The target is calpastatin, with this sequence: MSDRHDLQRFVSAQETVWQQVIAELRSGHKRTHWMWFVFPQLQGLGHSAMARRYAISGLDEATAYLEHELLGSRLKTCCEIVNSLEGASVAQVFGHPDDLKFHSSMTLFAHVAGEQSPYQAALIKYFNGQEDAQTLRLLKQ

The starting design is a 75-residue minibinder: MIELDKEDKKDLEEMEENFKSLGQSVIILFQVPRKEENAEELLKSGLEEISESLTEEQKKYFDKFKNRINKRIDQ

Predicted complex (target, then binder):
């Protein structure tokens, strides 16, 4: 199976901004606009053309994303950087509404990767272990 | 996809100078959707989302740029 979900859209989007994303996350403060394609969320949460283009269609695509050699490792790296930050809330790191996008993204990928994943660790650290209710509702549809 | 002209580049420099990282966010929007089939729709969408994230002072300046770009796209 080559790329039935068009995961290449994420690879292409990240290509020119990856070092900037890493630098901003390590600094503890997101400063530029890349959330759509770095911490993607389940479709149905965002309604803009950007949000729809980079929305994850369901658990099959989320699984393929994590199994993708580049995208899976990049998401893990970004999440681990965020989990390593001290003294900052998710709102301080991402601002609004990107803090909500982080919550929904980590909920989605924790569902796929399980309780020992960095995505579950992010939910524990930043959201008191609570999953994003909007994401859970859409997953039940 | 439309290109940044000299006036646009001047505006981006002023945005970056006066409003931390805003010029850089715009540059990302011209780079990322450039390869997409619906690149101009994505560009309009991204500019709108940036505007929604801004303070009223930032919006006053940014929306002039956004509207000029949107008008150029709609031509």
């Amino acid at each position: 199976m080559s790329d039935r979900h068009d995961l290449q859209r994420f690879v292409s989007a990240q290509e020119t901004v990856w070092q900037q994303v890493i630098a901003e996350l390590r600094s503890g403060h997101k400063r530029t606009h890349w959330m759509w394609f770095v911490f993607p969320q389940l479709q149905g949460l965002g309604h803009s053309a950007m949000a729809r283009r980079y929305a994850i269609s369901g658990l099959d695509e989320a699984t393929a994303y994590l199994e993708h050699e580049l995208l899976g490792s990049r998401l893990k790296t970004c999440c681990e950087i965020v989990n390593s930050l001290e003294g900052a809330s998710v709102a301080q790191v991402f601002g609004h509404p990107d803090d909500l996008k982080f919550h929904s993204s980590m909920t989605l990928f924790a569902h796929v990767a399980g309780e020992q994943s960095p995505y579950q660790a992010a939910l524990i650290k930043y959201f008191n272990g609570q999953e994003d209710a909007q994401t859970l509702r859409l997953l039940k549809q | 996809m439309i290109e940044l002209d000299k006036e646009d580049k001047k505006d981006l420099e002023e945005m970056e100078e006066n409003f931390k990282s805003l010029g850089q966010s715009v540059i990302i929007l011209f780079q990322v959707p450039r390869k997409e089939e619906n690149a101009e729709e994505l560009l309009k969408s991204g500019l709108e989302e940036i505007s929604e994230s801004l303070t009223e002072e930032q919006k006053k300046y940014f929306d002039k740029f956004k509207n000029r770009i949107n008008k150029r796209i709609d031509q």

The site on the target includes helical residues around S12, Q20, A49 to Y54, D98 and K101, along with loop residues such as T16, V17, R31 to F37, S48 and P97. The binder faces it with its second and third helices and the loop between them. All structures and changes in binding here are computed, not measured. Each mutant is compared with the parent, the best design up to that point.

Binder G46, in helix 3, just grazes target W36 and M50. With G46Y, would you expect a stronger or weaker binder? Much weaker, by prediction. The mutant has no reliable bound arrangement, probably because a tyrosine ring cannot fit where glycine lets the helix approach the target.

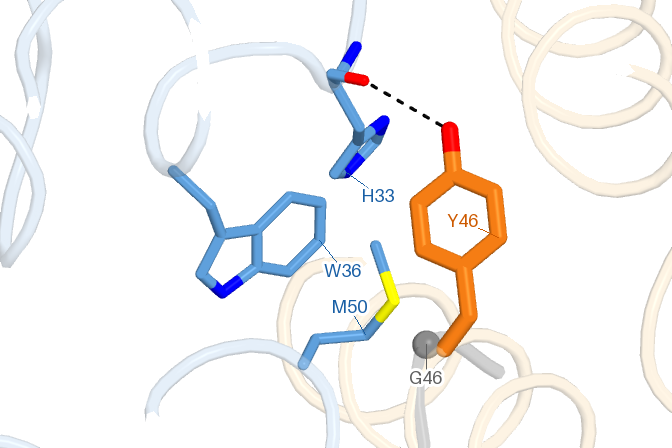
G46Y near target H33, W36 and M50, with the old side chain gray, the new one orange and target residues blue. Only one of the repeated predictions is pictured each time, with dashes for its possible hydrogen bonds; only those that persist from model to model count as bonds in the text.

Binder E16, in helix 1, makes no lasting target contact. Does E16K improve or worsen predicted binding? It improves it, and this mutant becomes the parent. K16 makes no steady contact either. Elsewhere, binder V32 shifts from target A13 to Y54 and binder P33 meets S12, while binder L29 and E36 lose their contacts with W36 and R53. Any benefit of the charge reversal seems indirect.

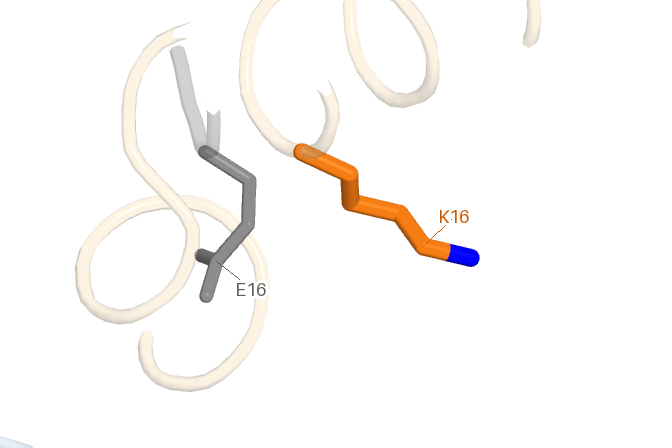
E16K, with no target residue close enough to draw.

Binder Q24, in helix 2, rests against target T32. Suppose it carries Q24E: is the modelled binder poorer? No, about as good, so the parent stays. The glutamate forms a hydrogen bond with target Q20 and a salt bridge with R31, but also approaches the target's own E24. Attraction and repulsion may cancel.

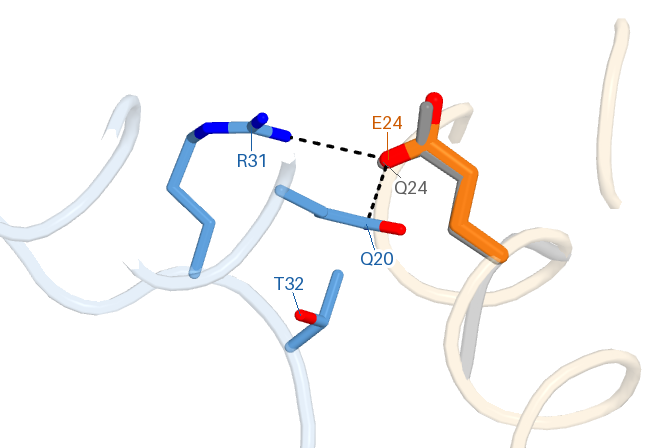
Q24E with target Q20, R31 and T32.

Binder K20 has no regular partner on the target. Binder E49, in helix 3, hydrogen-bonds to target W36 and S48, leans on W36 and forms a salt bridge with K101. True or false: K20P with E49D is predicted to outperform the parent. True, and both replacements carry forward. P20 makes no steady contact, while D49 keeps the W36 and S48 interactions without the salt bridge. A shorter acid may hold those bonds with less flexibility, and proline may stiffen the start of helix 2, but their contributions cannot be separated.

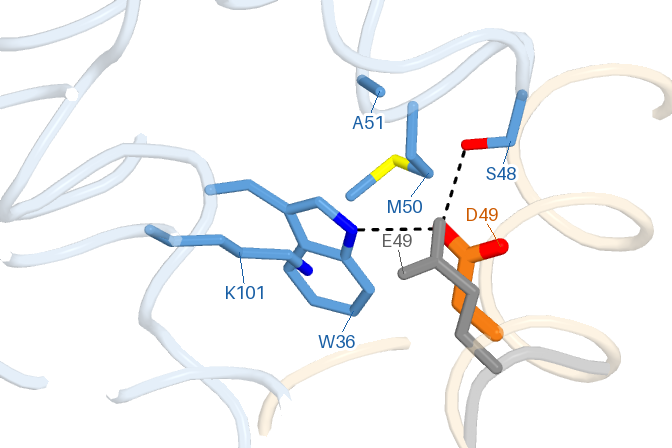
E49D with target W36, S48, M50, A51 and K101.

Binder Q24 still touches target T32. Binder S45, in helix 3, nestles against A49 and M50, hydrogen-bonding to their backbone and to S48. Is Q24E with S45T a computed gain, loss or wash? A large loss. E24 lies against T32, and T45 still touches A49 but keeps its hydrogen bond only to the M50 backbone. Since Q24E alone was neutral in the earlier parent, threonine's extra methyl group is the likelier problem, though it is not tested alone.

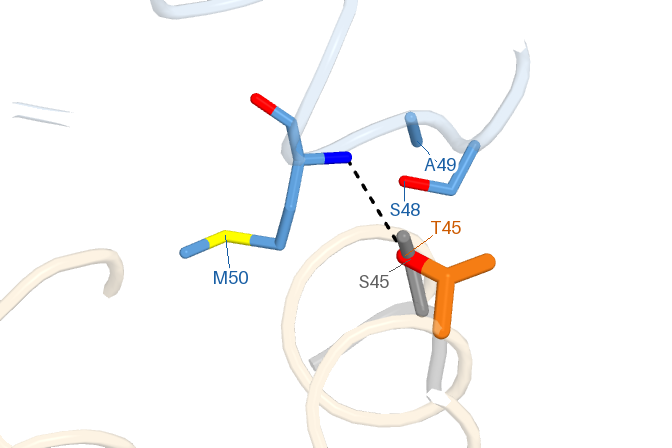
S45T with target S48, A49 and M50.

Is S45Q, replacing that same serine beside target S48, A49 and M50, predicted to harm or help the complex? It is very harmful, leaving no dependable docking. Glutamine can form hydrogen bonds too, but is probably too long for this close approach to the target's backbone.

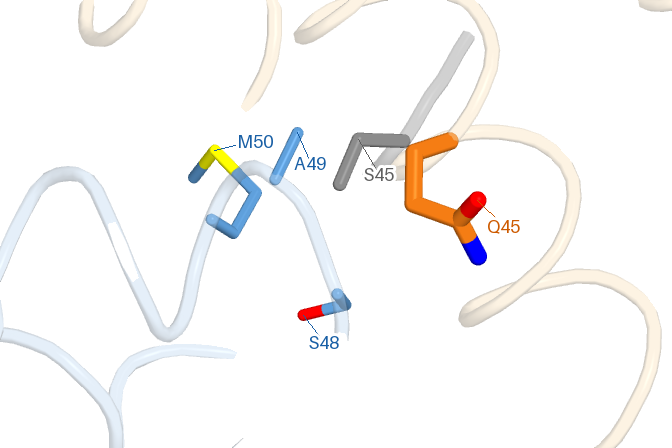
S45Q with target S48, A49 and M50.

Binder G46 skims target W36 and M50, and binder D49 bonds to W36 and S48. Would you call G46K with D49E stronger or weaker? Far weaker in the model, with no trustworthy placement. Earlier designs dock with E49, so suspicion falls on the lysine, which, like tyrosine, may simply need too much room.

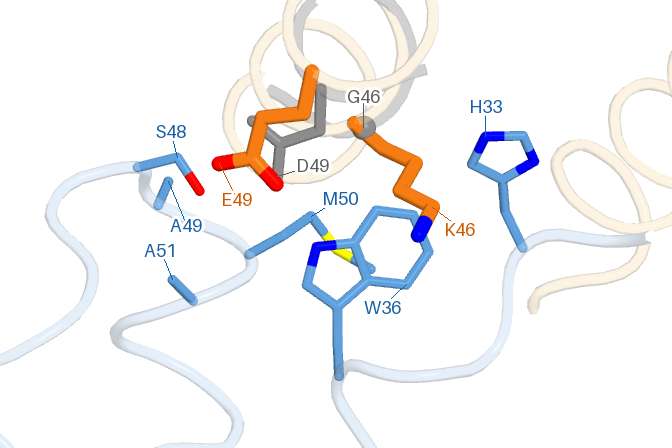
G46K and D49E laid onto the parent's pose, near target H33, W36, S48 and M50.

Return to binder Q24, against target T32. Does Q24F improve or worsen the expected binding? It worsens it greatly. The ring touches both Q20 and T32, while binder P33 loses target S12 and A13 and other contacts form nearby. These changes do not clearly explain the drop, but a large hydrophobic group may suit this polar patch less than glutamine or glutamate does.

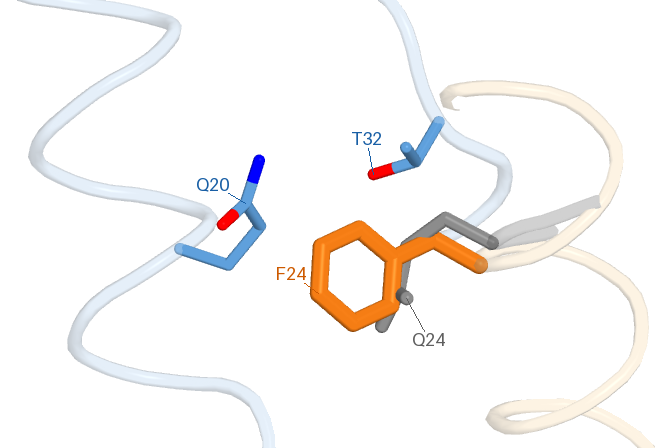
Q24F with target Q20 and T32.

Binder I28, in helix 2, sits against target V17, and binder E41, in helix 3, against A49. Suppose I28S and E41R are both present: is the predicted binder poorer? Yes, much poorer, and its position on the target becomes uncertain. Serine gives up hydrophobic bulk, and arginine brings positive charge near target R52 and R53. Either could be responsible.

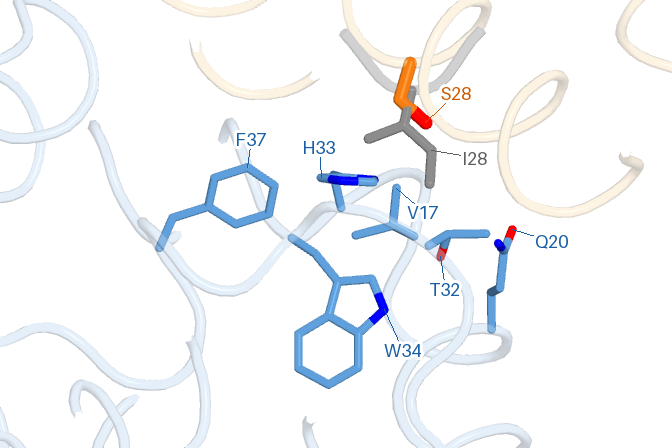
I28S laid onto the parent's pose, near target V17, T32, H33, W34 and F37.

Binder Q31, at the end of helix 2, hydrogen-bonds to target T16. True or false: Q31L would beat the parent in predicted binding. False, it falls short. Leucine makes no stable target contact, and binder P33 leaves S12 and A13. A nonpolar side chain may be a poor neighbor for the threonine hydroxyl.

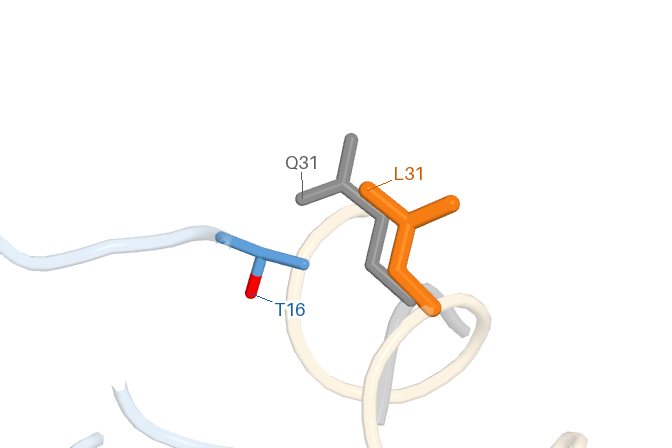
Q31L with target T16.

Binder S53, in helix 3, hydrogen-bonds to target H33. A quick check on S53Q: predicted gain, loss or wash? A gain, giving a new parent. Glutamine keeps the H33 bond, adds one to D98 and lies against P97, while binder I50 picks up target W36. The longer polar side chain apparently reaches partners that serine cannot.

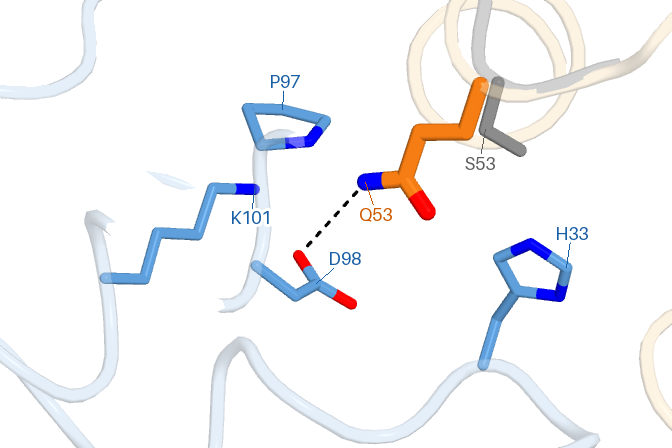
S53Q with target H33, P97, D98 and K101.

In this parent, binder Q31 still bonds to target T16. Is Q31N harmful or helpful in the model? Neither, and it is not kept. The shorter amide only brushes T16, and P33 again leaves S12 and A13. Since asparagine gives up the same interactions as leucine without the penalty, polarity may matter here more than that particular hydrogen bond.

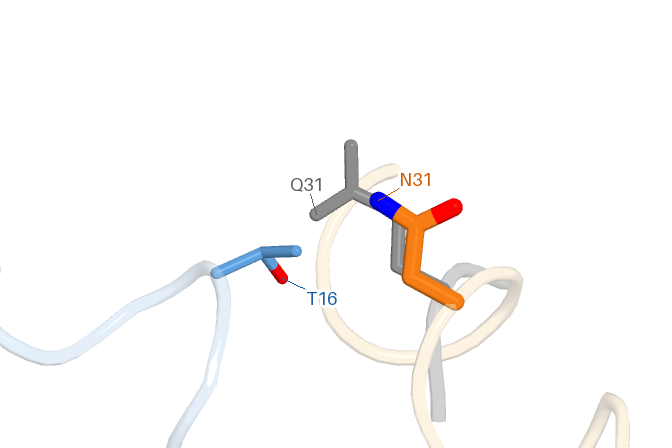
Q31N with target T16.

Now pair Q31N, again replacing the partner of target T16, with A39P, at a helix 3 position with no steady target contact. Would you expect a stronger or weaker binder? Neither; it is predicted to be comparable to the parent, which stays. N31 remains at the edge of T16, and P39 finds no partner. Proline is probably tolerated because it falls at the start of the helix.

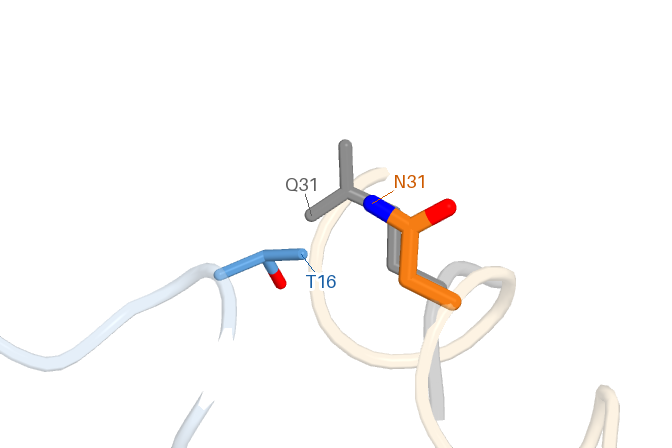
Q31N, from the mutant that also carries A39P, with target T16.

Binder E48, in helix 3, has no persistent target contact. Does E48Q improve or worsen computed binding? It looks neutral and is left behind. Q48 does not engage the target either, so this charge seems dispensable. Binder Q53 loses its bond to target D98 without evident cost, suggesting that this bond alone does not explain the advantage of S53Q.

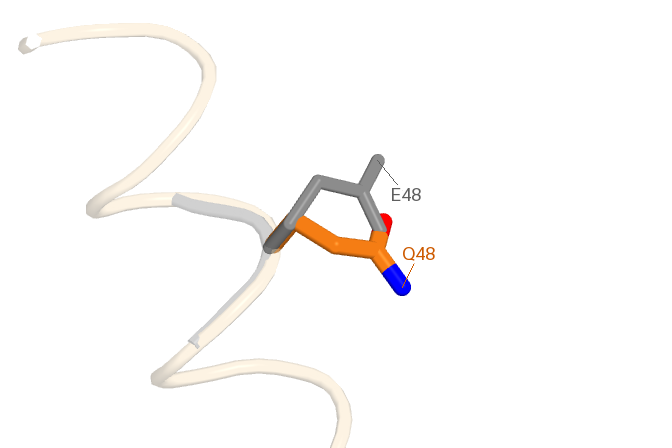
E48Q, with no target residue near enough to show.

Binder L29, in helix 2, lightly touches target M50, and loop residue V32 rests on target F37 and Y54. Suppose L29I and V32S are made together: is the modelled binder poorer? Yes, by a wide margin. I29 meets W36, while S32 touches A13 and F37 and bonds to the A13 backbone, but leaves Y54. Binder P33 loses S12 and A13, and E41 its salt bridge with R52. A polar serine may be a bad match for the aromatic patch, although the isoleucine could contribute too.

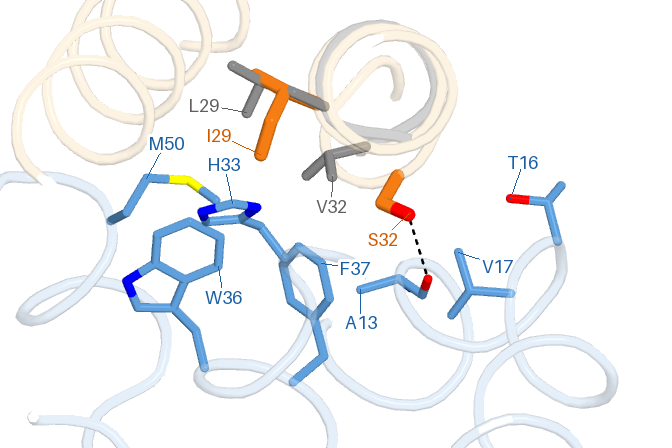
L29I and V32S with target A13, W36, F37 and M50.

Neither binder E17, in helix 1, nor binder E48 holds on to the target. True or false: E17K with E48Q is expected to outperform the parent. False, the two roughly tie, and the parent stands. Neither new residue makes steady contact, and the salt bridge from binder E41 to target R52 disappears. Adding positive charge to helix 1 is evidently no general recipe.

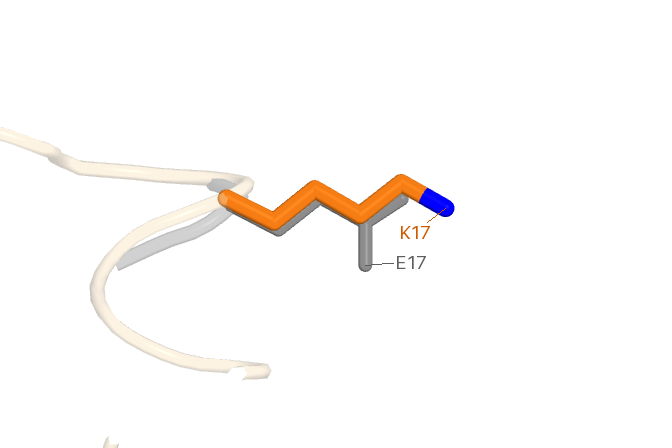
E17K, with no target residue within drawing range.

The best design carries E16K, K20P, E49D and S53Q. It has a confidently modelled interface and is predicted to bind far better than the start.

Its sequence is: MIELDKEDKKDLEEMKENFPSLGQSVIILFQVPRKEENAEELLKSGLEDISEQLTEEQKKYFDKFKNRINKRIDQ

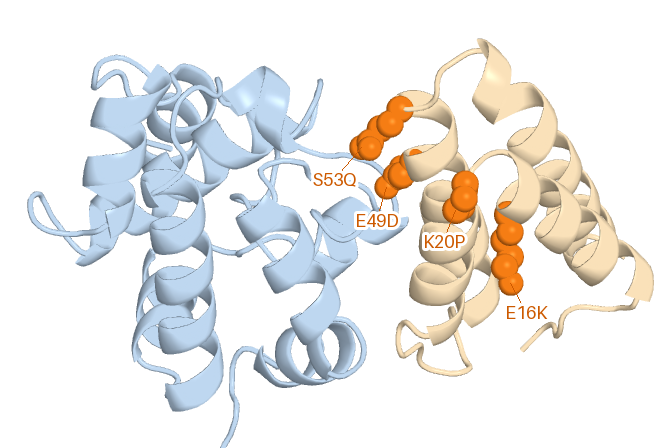
The final complex, with the target pale blue, the binder pale orange and the side chains that differ from the start as orange spheres.

The predictions favor a binder whose helix 3 lies close against target W36 and S48 to M50, with serine at position 45 and glycine at 46. Beside them, aspartate at 49 bonds to target W36 and S48, and the longer glutamine at 53 spans H33, P97 and D98. Binder S25 also bonds to target H33, while binder L42 and I50 supply hydrophobic contact.

The favored design keeps nonpolar I28 against target V17, nonpolar V32 against F37 and Y54, and acidic E41 near R52, though these are tested only in paired replacements. Polar side chains are preferred at binder positions 24 and 31, and lysine at 16 appears to help indirectly. Above all, the predictions argue against bulk at 45 or 46, and they also discourage an aromatic ring at 24 or leucine at 31.